A glutamate stands out from a helix of the cell division protein ZapA from Cyclobacteriaceae, with a hydrophobic patch on one side and more charged residues on the other. This helical surface is our target, and our binder is a nanobody.

Target sequence: MDVFEILAELERREEQIEIKLKKILEANLNPFPGERIQKAKLLLKLIYEFKKHIQADEFIQAGMKLRDLEIEGLMILVEKSPSLK

Starting nanobody: EVQLVESGGGLVQPGGSLRLSCAASGFTFKYNSMSWVRQAPGKGLEWIGRITVDGRTFYNPSLKSLVTISRDNSKNTLYLQMNSLRAEDTATYYCARAVGASGGNLLDGIDYWGQGTTVTVSS

Modelled complex:
Amino acid sequence: MDVFEILAELERREEQIEIKLKKILEANLNPFPGERIQKAKLLLKLIYEFKKHIQADEFIQAGMKLRDLEIEGLMILVEKSPSLK
Amino acid sequence: EVQLVESGGGLVQPGGSLRLSCAASGFTFKYNSMSWVRQAPGKGLEWIGRITVDGRTFYNPSLKSLVTISRDNSKNTLYLQMNSLRAEDTATYYCARAVGASGGNLLDGIDYWGQGTTVTVSS
Repeated sequence: MDVFEILAELERREEQIEIKLKKILEANLNPFPGERIQKAKLLLKLIYEFKKHIQADEFIQAGMKLRDLEIEGLMILVEKSPSLK
Repeated sequence: EVQLVESGGGLVQPGGSLRLSCAASGFTFKYNSMSWVRQAPGKGLEWIGRITVDGRTFYNPSLKSLVTISRDNSKNTLYLQMNSLRAEDTATYYCARAVGASGGNLLDGIDYWGQGTTVTVSS
């Protein structure tokens, strides 16, 4: 995927996370879902930092944030996964 | 150097329409979300809406029926179409570069502002 496609996908995922976070907070769940909230905030922070690195033409650092997102469980769309060559 | 230059402001009668443009330079326009913000005389900043890199739009619910945001990445230009204008839509309108709406604060995601263009809605 090129940088534009990654950005468009991460913006979609950012919006989904914000919607879910808002719903969780409004639901007043018991027990309080602190771990889910902290995970959502971490993912949003990593997406923000990725975008800042792209703005600064820091593509290596942006790639490191993308790897961090994948480690945290946010997988970028891979409909055409690389096959064994 | 980052530049955002708004144009298309002026005097318009109530019920009229106006299209504002924002010319972007000094950065890769297509890699950036963009926003419109306005400030009426003597009032605070009011977020109008945001457009993503791939063209999806989000609007302030109180302005949703009034405005349409679009972009042309090939021309590095952001647009604001305004319809059915009222006197309370008199404001300075700013083009802004957005990184994202972290924590739901729609103005905090803005890291660069244009100088603004003034729209006056009056008989």

Numbering runs sequentially along each chain, with no antibody scheme. That glutamate is the target's Glu11, initially met by the binder's Ser33, Thr52 and Val53. Of the binding loops, CDR1 and CDR2 cover the patch around target Phe4 and Leu7, while CDR3 lies against Tyr48, Lys51 and Lys52.

All structures and binding outcomes here are computed predictions, not measurements. Each round makes one or two swaps in the reference, the best design so far.

## Round 1: Positions 99 and 103

Problem: Should Val99 to Ile and Gly103 to Ile go into affinity maturation?

Solution: Yes; they are predicted to boost binding, and this becomes the reference. In CDR3, Ile99 keeps valine's contacts with target Tyr48, Lys51 and Lys52 and also reaches Gln55. Where glycine had no steady partner, Ile103 rests against target Glu18 and Ile19, its backbone hydrogen-bonding to Glu18. Binder Ala101 and Ser102 also engage Glu18, although Asp111 loses its salt bridge to target Lys52. A better-seated loop may explain the gain, but we cannot credit either swap alone.

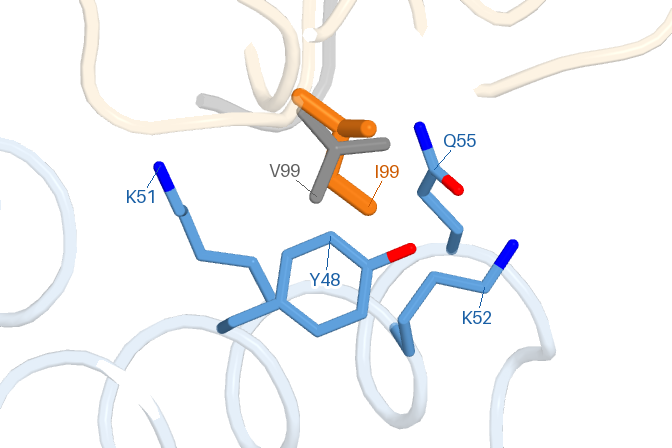
Val99 to Ile, with the old side chain gray, the new one orange, and target Tyr48, Lys51, Lys52 and Gln55 blue. Each close-up shows one of several predicted models, with close polar atoms joined by dashes; only those that persist from model to model count as bonds in the text.

## Round 2: Position 53

Problem: Val53 to Phe would impair recognition of the target. True?

Solution: True; predicted recognition is severely impaired. This CDR2 valine nestles among target Phe4, Leu7, Ala8 and Glu11, with a backbone hydrogen bond to Glu11. With phenylalanine, the nanobody cannot be placed reliably. The ring is probably too large for the space, so valine stays.

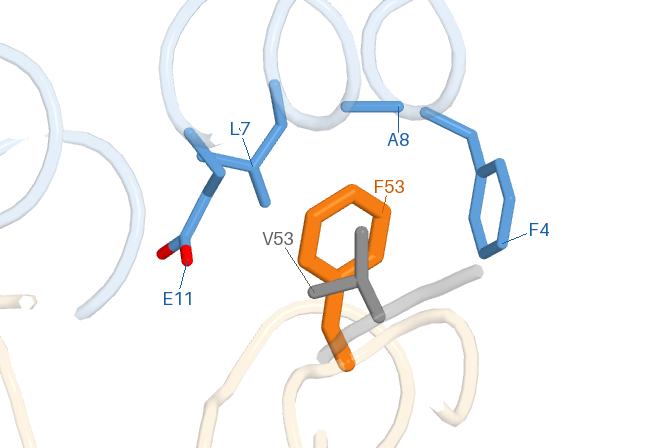
Val53 to Phe beside target Phe4, Leu7, Ala8 and Glu11.

## Round 3: Positions 54 and 58

Problem: Does the variant with Asp54 to Asn and Phe58 to Tyr gain or lose affinity against the reference?

Solution: It loses a great deal of predicted affinity, and both CDR2 swaps are dropped. Asn54 still touches target Phe4 and Ala8 but, being neutral, forfeits the salt bridge to Arg12. Tyr58 stays against target Glu15 and adds a hydrogen bond to it. The lost charge pair is a plausible cause, though neither swap is tested separately.

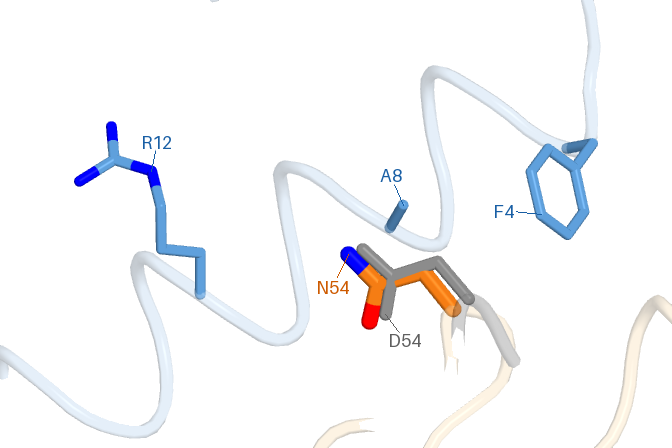
Asp54 to Asn with target Phe4, Ala8 and Arg12.

## Round 4: Position 101

Problem: Does Ala101 to Thr belong in affinity maturation?

Solution: It is optional; predicted binding is about the same, and the reference keeps alanine. Either CDR3 residue lies against target Glu14 and Glu18. Threonine adds a hydrogen bond to Glu18 while the backbone of binder Ile103 loses one, so the two changes may cancel.

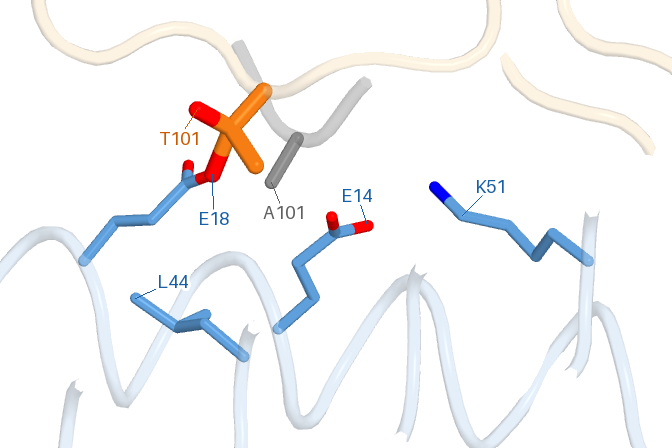
Ala101 to Thr among target Glu14, Glu18, Leu44 and Lys51.

## Round 5: Position 33

Problem: Ser33 to Gly would weaken recognition. Is that so?

Solution: It is; modelled recognition suffers, and serine stays. The CDR1 serine hydrogen-bonds to target Glu11, which glycine only grazes. Binder Ala101 also loses its packing against target Glu18, and Ile103 its backbone bond there. The missing hydroxyl need not be the cause: glycine removes the whole side chain and may loosen the surrounding loops.

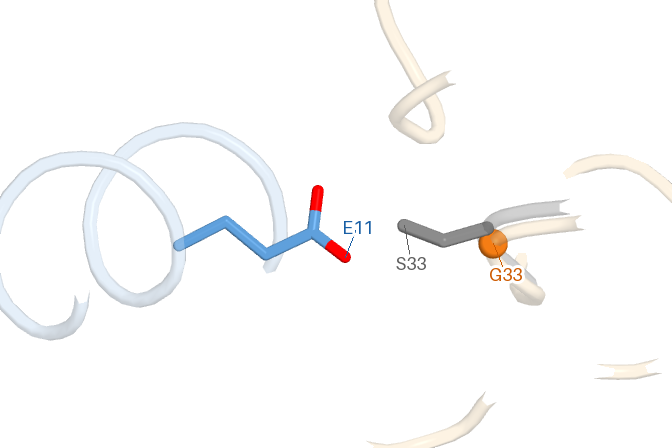
Ser33 to Gly next to target Glu11.

## Round 6: Positions 53 and 103

Problem: Explain whether Val53 to Phe with Ile103 to Gly raises or lowers affinity.

Solution: Computed affinity falls sharply, and the reference stands. The swaps replace the valine on the target's Phe4 patch and the isoleucine against Glu18 and Ile19, and no dependable complex emerges. Phe53 alone already causes a large loss, so we learn little about position 103.

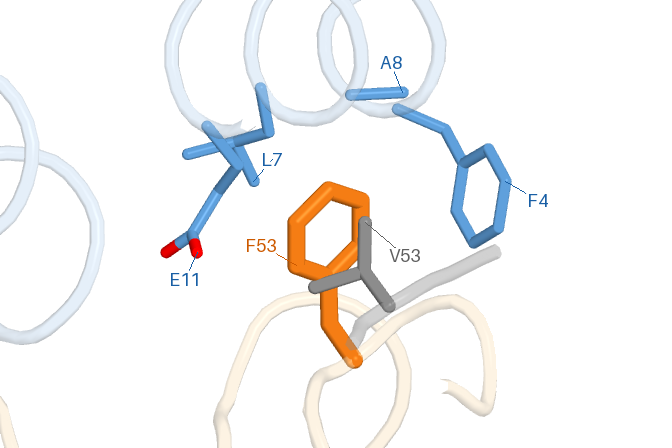
Val53 to Phe facing target Phe4, Leu7, Ala8 and Glu11.

## Round 7: Positions 52 and 111

Problem: Should we carry Thr52 to Met and Asp111 to Leu forward?

Solution: No; they are predicted to undermine binding badly. Met52 in CDR2 touches target Glu11 as threonine does, but binder Ser33 loses its bond to Glu11, and Asp54 its contact with target Phe4. In CDR3, Leu111 gives up the hydrogen bond that the reference's aspartate makes to target Gln55, although binder Asn32 and Ala98 gain contacts there. Crowding by methionine, loss of the aspartate, or both could be responsible.

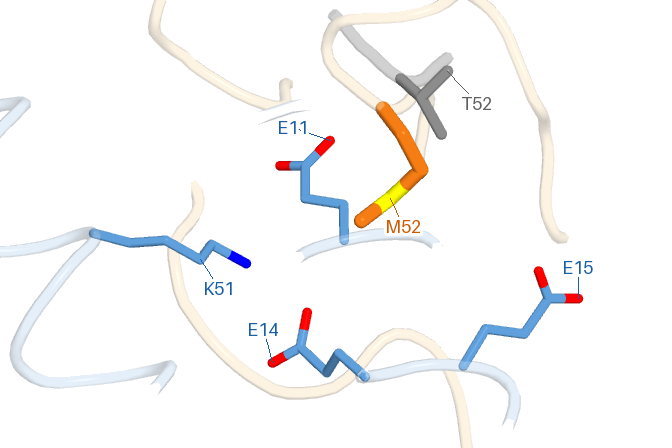
Thr52 to Met with target Glu11, Glu14, Glu15 and Lys51.

## Round 8: Positions 50 and 53

Problem: Arg50 to His with Val53 to Ala would impair recognition. True?

Solution: True, and severely so in the prediction; neither CDR2 swap is kept. Arg50 only brushes target Glu11 in the reference, whereas Val53 sits against Phe4, Leu7, Ala8 and Glu11. Alanine may underfill that spot, but with two swaps and no trustworthy bound structure, this remains an inference.

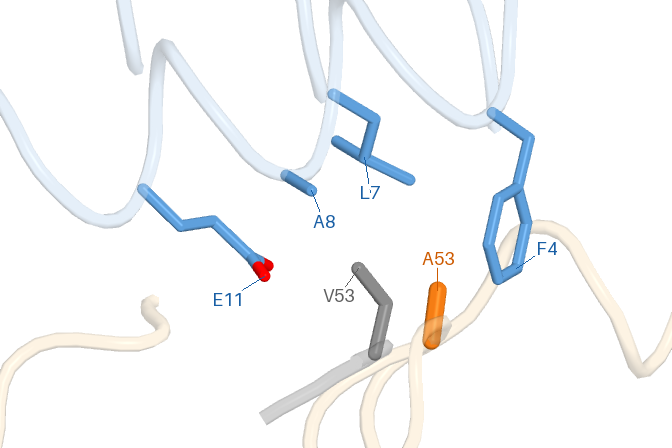
Val53 to Ala beside target Phe4, Leu7, Ala8 and Glu11.

## Round 9: Position 56

Problem: Does the Arg56 to Gln variant gain or lose affinity?

Solution: It loses predicted affinity, so arginine stays. This CDR2 arginine lies along target Arg12, despite their like charges, and forms a salt bridge with Glu15. Glutamine loses the bridge and scarcely reaches Arg12, while binder Ser102 loses its backbone bond to target Glu18. Arginine's reach and charge pairing apparently outweigh the repulsion.

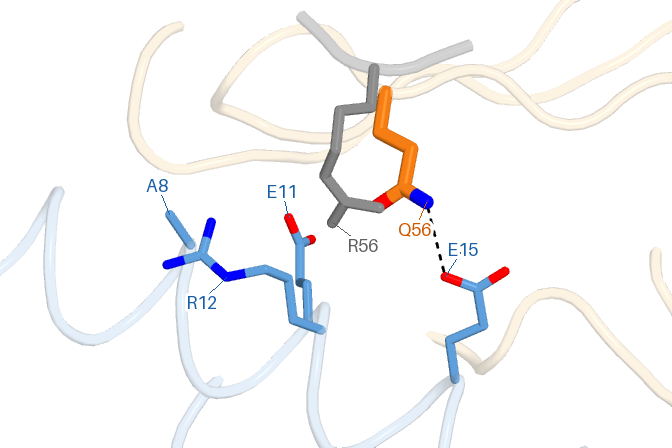
Arg56 to Gln near target Ala8, Glu11, Arg12 and Glu15.

## Round 10: Positions 33 and 100

Problem: Should Ser33 to Tyr and Gly100 to Asp go into affinity maturation?

Solution: No; binding is expected to be far weaker. In the reference, Ser33 bonds to target Glu11, and Gly100 in CDR3 skims Glu14, Tyr48 and Lys51. The variant has no convincing placement to inspect. Tyrosine may be too bulky, or aspartate may crowd the interface and repel Glu14.

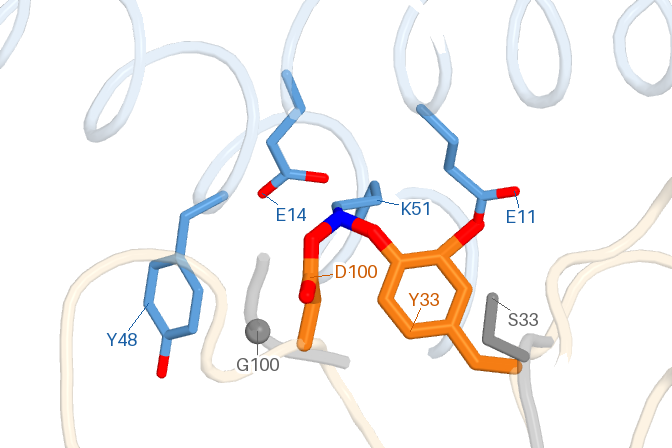
Gly100 to Asp and Ser33 to Tyr with target Glu11, Glu14, Tyr48 and Lys51.

## Round 11: Position 31

Problem: Tyr31 to Gly would harm recognition. True or false?

Solution: True; the predicted harm is large, and tyrosine stays. Its ring extends from CDR1 over target Val3, Phe4, Leu7 and Ile54, joining distant parts of the target's sequence. With glycine, the binding arrangement becomes uncertain, which suggests that this hydrophobic cover anchors the nanobody.

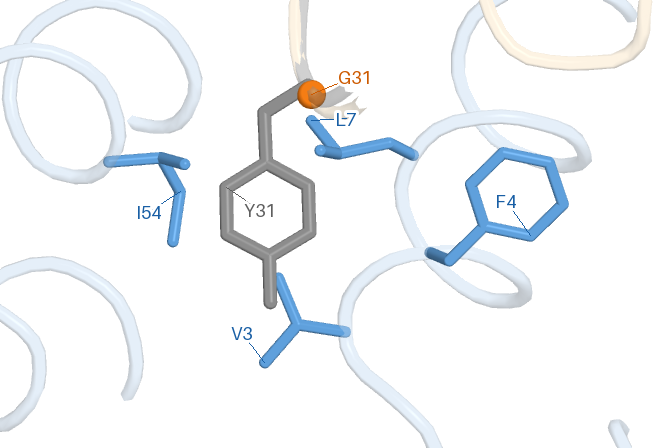
Tyr31 to Gly against target Val3, Phe4, Leu7 and Ile54.

## Round 12: Positions 97 and 99

Problem: Explain whether Arg97 to Tyr with Ile99 to Trp adds or costs affinity.

Solution: The pair costs much of the modelled affinity and is set aside. In the reference's CDR3, Arg97 lightly touches target Gln55, while Ile99 fits against Tyr48, Lys51, Lys52 and Gln55. Two aromatic rings may overfill this region, though there is no reliable complex to show it.

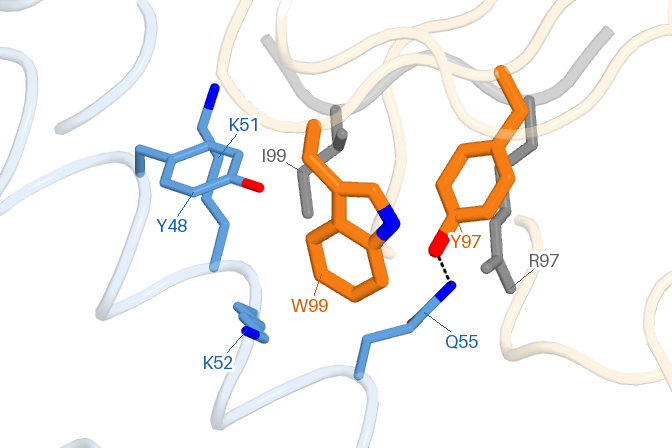
Ile99 to Trp and Arg97 to Tyr with target Tyr48, Lys51, Lys52 and Gln55.

## Round 13: Positions 53 and 54

Problem: Should we adopt Val53 to Ala and Asp54 to Lys?

Solution: No; predicted binding drops steeply. No credible bound structure results, so we reason from the old contacts. Alanine offers less surface to target Phe4 and Leu7, and lysine puts a positive charge where aspartate pairs with target Arg12. Either could hurt.

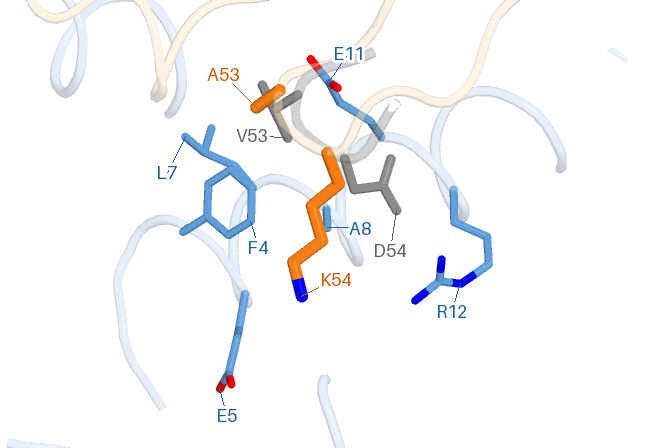
Val53 to Ala and Asp54 to Lys near target Phe4, Leu7, Ala8, Glu11 and Arg12.

## Round 14: Positions 33 and 53

Problem: Ser33 to Ala with Val53 to Ile would impair recognition. True?

Solution: Not true; recognition is predicted to improve, and both swaps enter the reference. Ala33 gives up the hydrogen bond to target Glu11, so that bond is dispensable here. Ile53 keeps valine's contacts with target Phe4, Leu7, Ala8 and Glu11, including the backbone bond. No new contact explains the gain. Perhaps isoleucine fills the patch better while alanine, unlike glycine, keeps its loop firm, but their contributions are not separated.

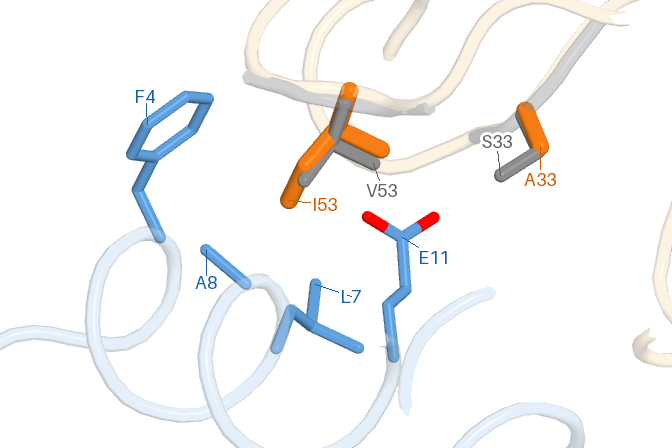
Val53 to Ile and Ser33 to Ala with target Phe4, Leu7, Ala8 and Glu11.

## Round 15: Positions 58 and 111

Problem: With Phe58 to Asn and Asp111 to His, is affinity gained or lost?

Solution: Predicted affinity declines, and the reference is unchanged. Asn58 hardly reaches target Glu15, on which the phenyl ring rests. His111 loses the hydrogen bond to target Gln55 and merely grazes Tyr48. Binder Asp54 also loses its salt bridge to target Arg12, so several losses may add up.

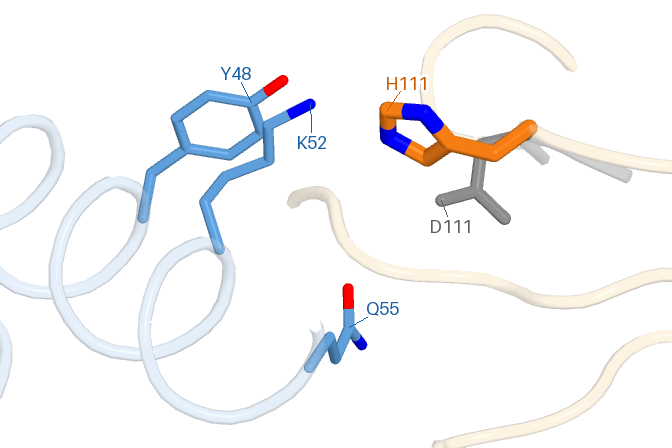
Asp111 to His near target Tyr48, Lys52 and Gln55.

## Round 16: Positions 53 and 103

Problem: Do Ile53 to Leu and Ile103 to Gly belong in affinity maturation?

Solution: No; they are expected to weaken binding. Leu53 touches the same target residues as isoleucine but loses the backbone bond to Glu11, possibly because it branches farther from the backbone. Ile103 lies against target Glu15 and Ile19 in this reference, whereas glycine only skims Glu18. Both swaps could contribute.

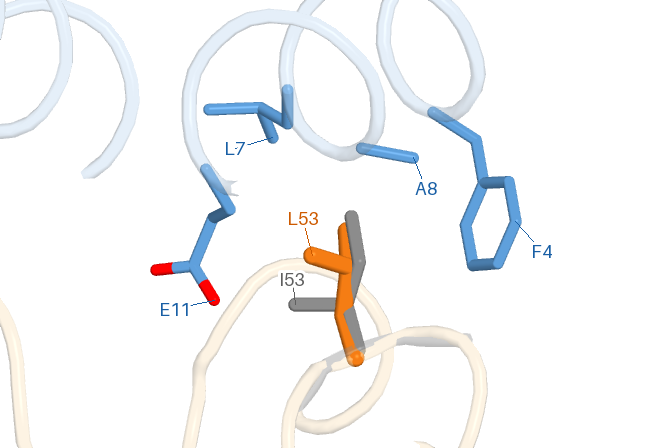
Ile53 to Leu beside target Phe4, Leu7, Ala8 and Glu11.

## Round 17: Position 99

Problem: Ile99 to Thr would impair recognition. True?

Solution: Not true; modelled recognition improves, and threonine joins the reference. It keeps the contacts with target Tyr48 and Lys51, including the backbone bond, and trades packing against Lys52 for a hydrogen bond to Gln55. A similarly branched but polar side chain seems to suit these polar neighbors.

Other shifts may matter too. Binder Ala101 reaches target Leu44, Ile103 moves from target Ile19 to Leu21, and Arg97 approaches the target's like-charged Lys52. Binder Asp54 leaves target Ala8, and Asp111 loses its bond to Gln55.

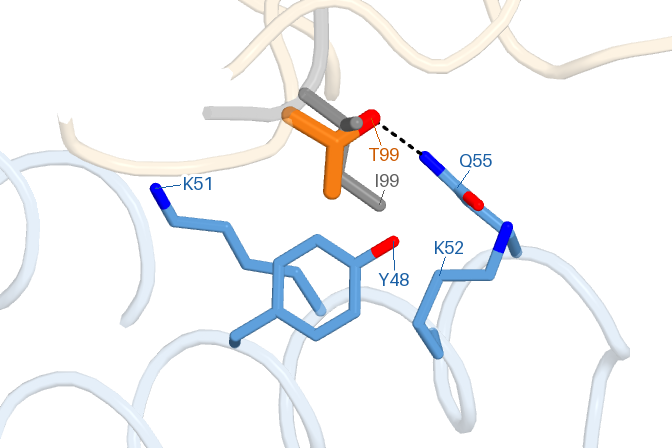
Ile99 to Thr with target Tyr48, Lys51, Lys52 and Gln55.

## What the target asks of a binder

The best design carries Ser33 to Ala, Val53 to Ile, Val99 to Thr and Gly103 to Ile. It is predicted to bind far better than the start, with a confidently modelled interface.

Final nanobody: EVQLVESGGGLVQPGGSLRLSCAASGFTFKYNAMSWVRQAPGKGLEWIGRITIDGRTFYNPSLKSLVTISRDNSKNTLYLQMNSLRAEDTATYYCARATGASIGNLLDGIDYWGQGTTVTVSS

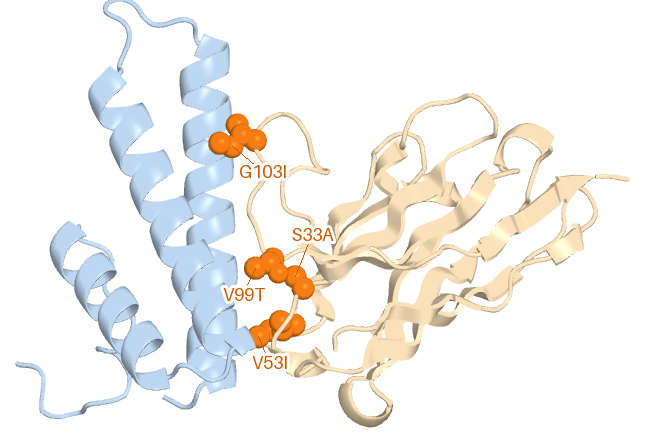
The final complex, with the target pale blue, the binder pale orange and side chains that differ from the start as orange spheres.

The predictions favor covering the target's Phe4 and Leu7 patch with tyrosine at binder position 31 and a beta-branched aliphatic residue at 53, whose backbone bonds to target Glu11. Alongside, they favor complementary charges: binder Asp54 for target Arg12, and binder Arg56 for target Glu15, with the binder's Phe58 nearby. In CDR3 they prefer threonine at 99, bonded to target Lys51 and Gln55. Isoleucine at 103 and aspartate at 111 also look useful, though, as with 54 and 58, the evidence comes from paired swaps.

The predictions disfavor glycine at 31 or 33, phenylalanine at 53, and removing the CDR2 salt bridges. Paired swaps also caution against alanine or leucine at 53 and added bulk at 33, 52, 99 or 100, where compact residues appear to fit these helices best.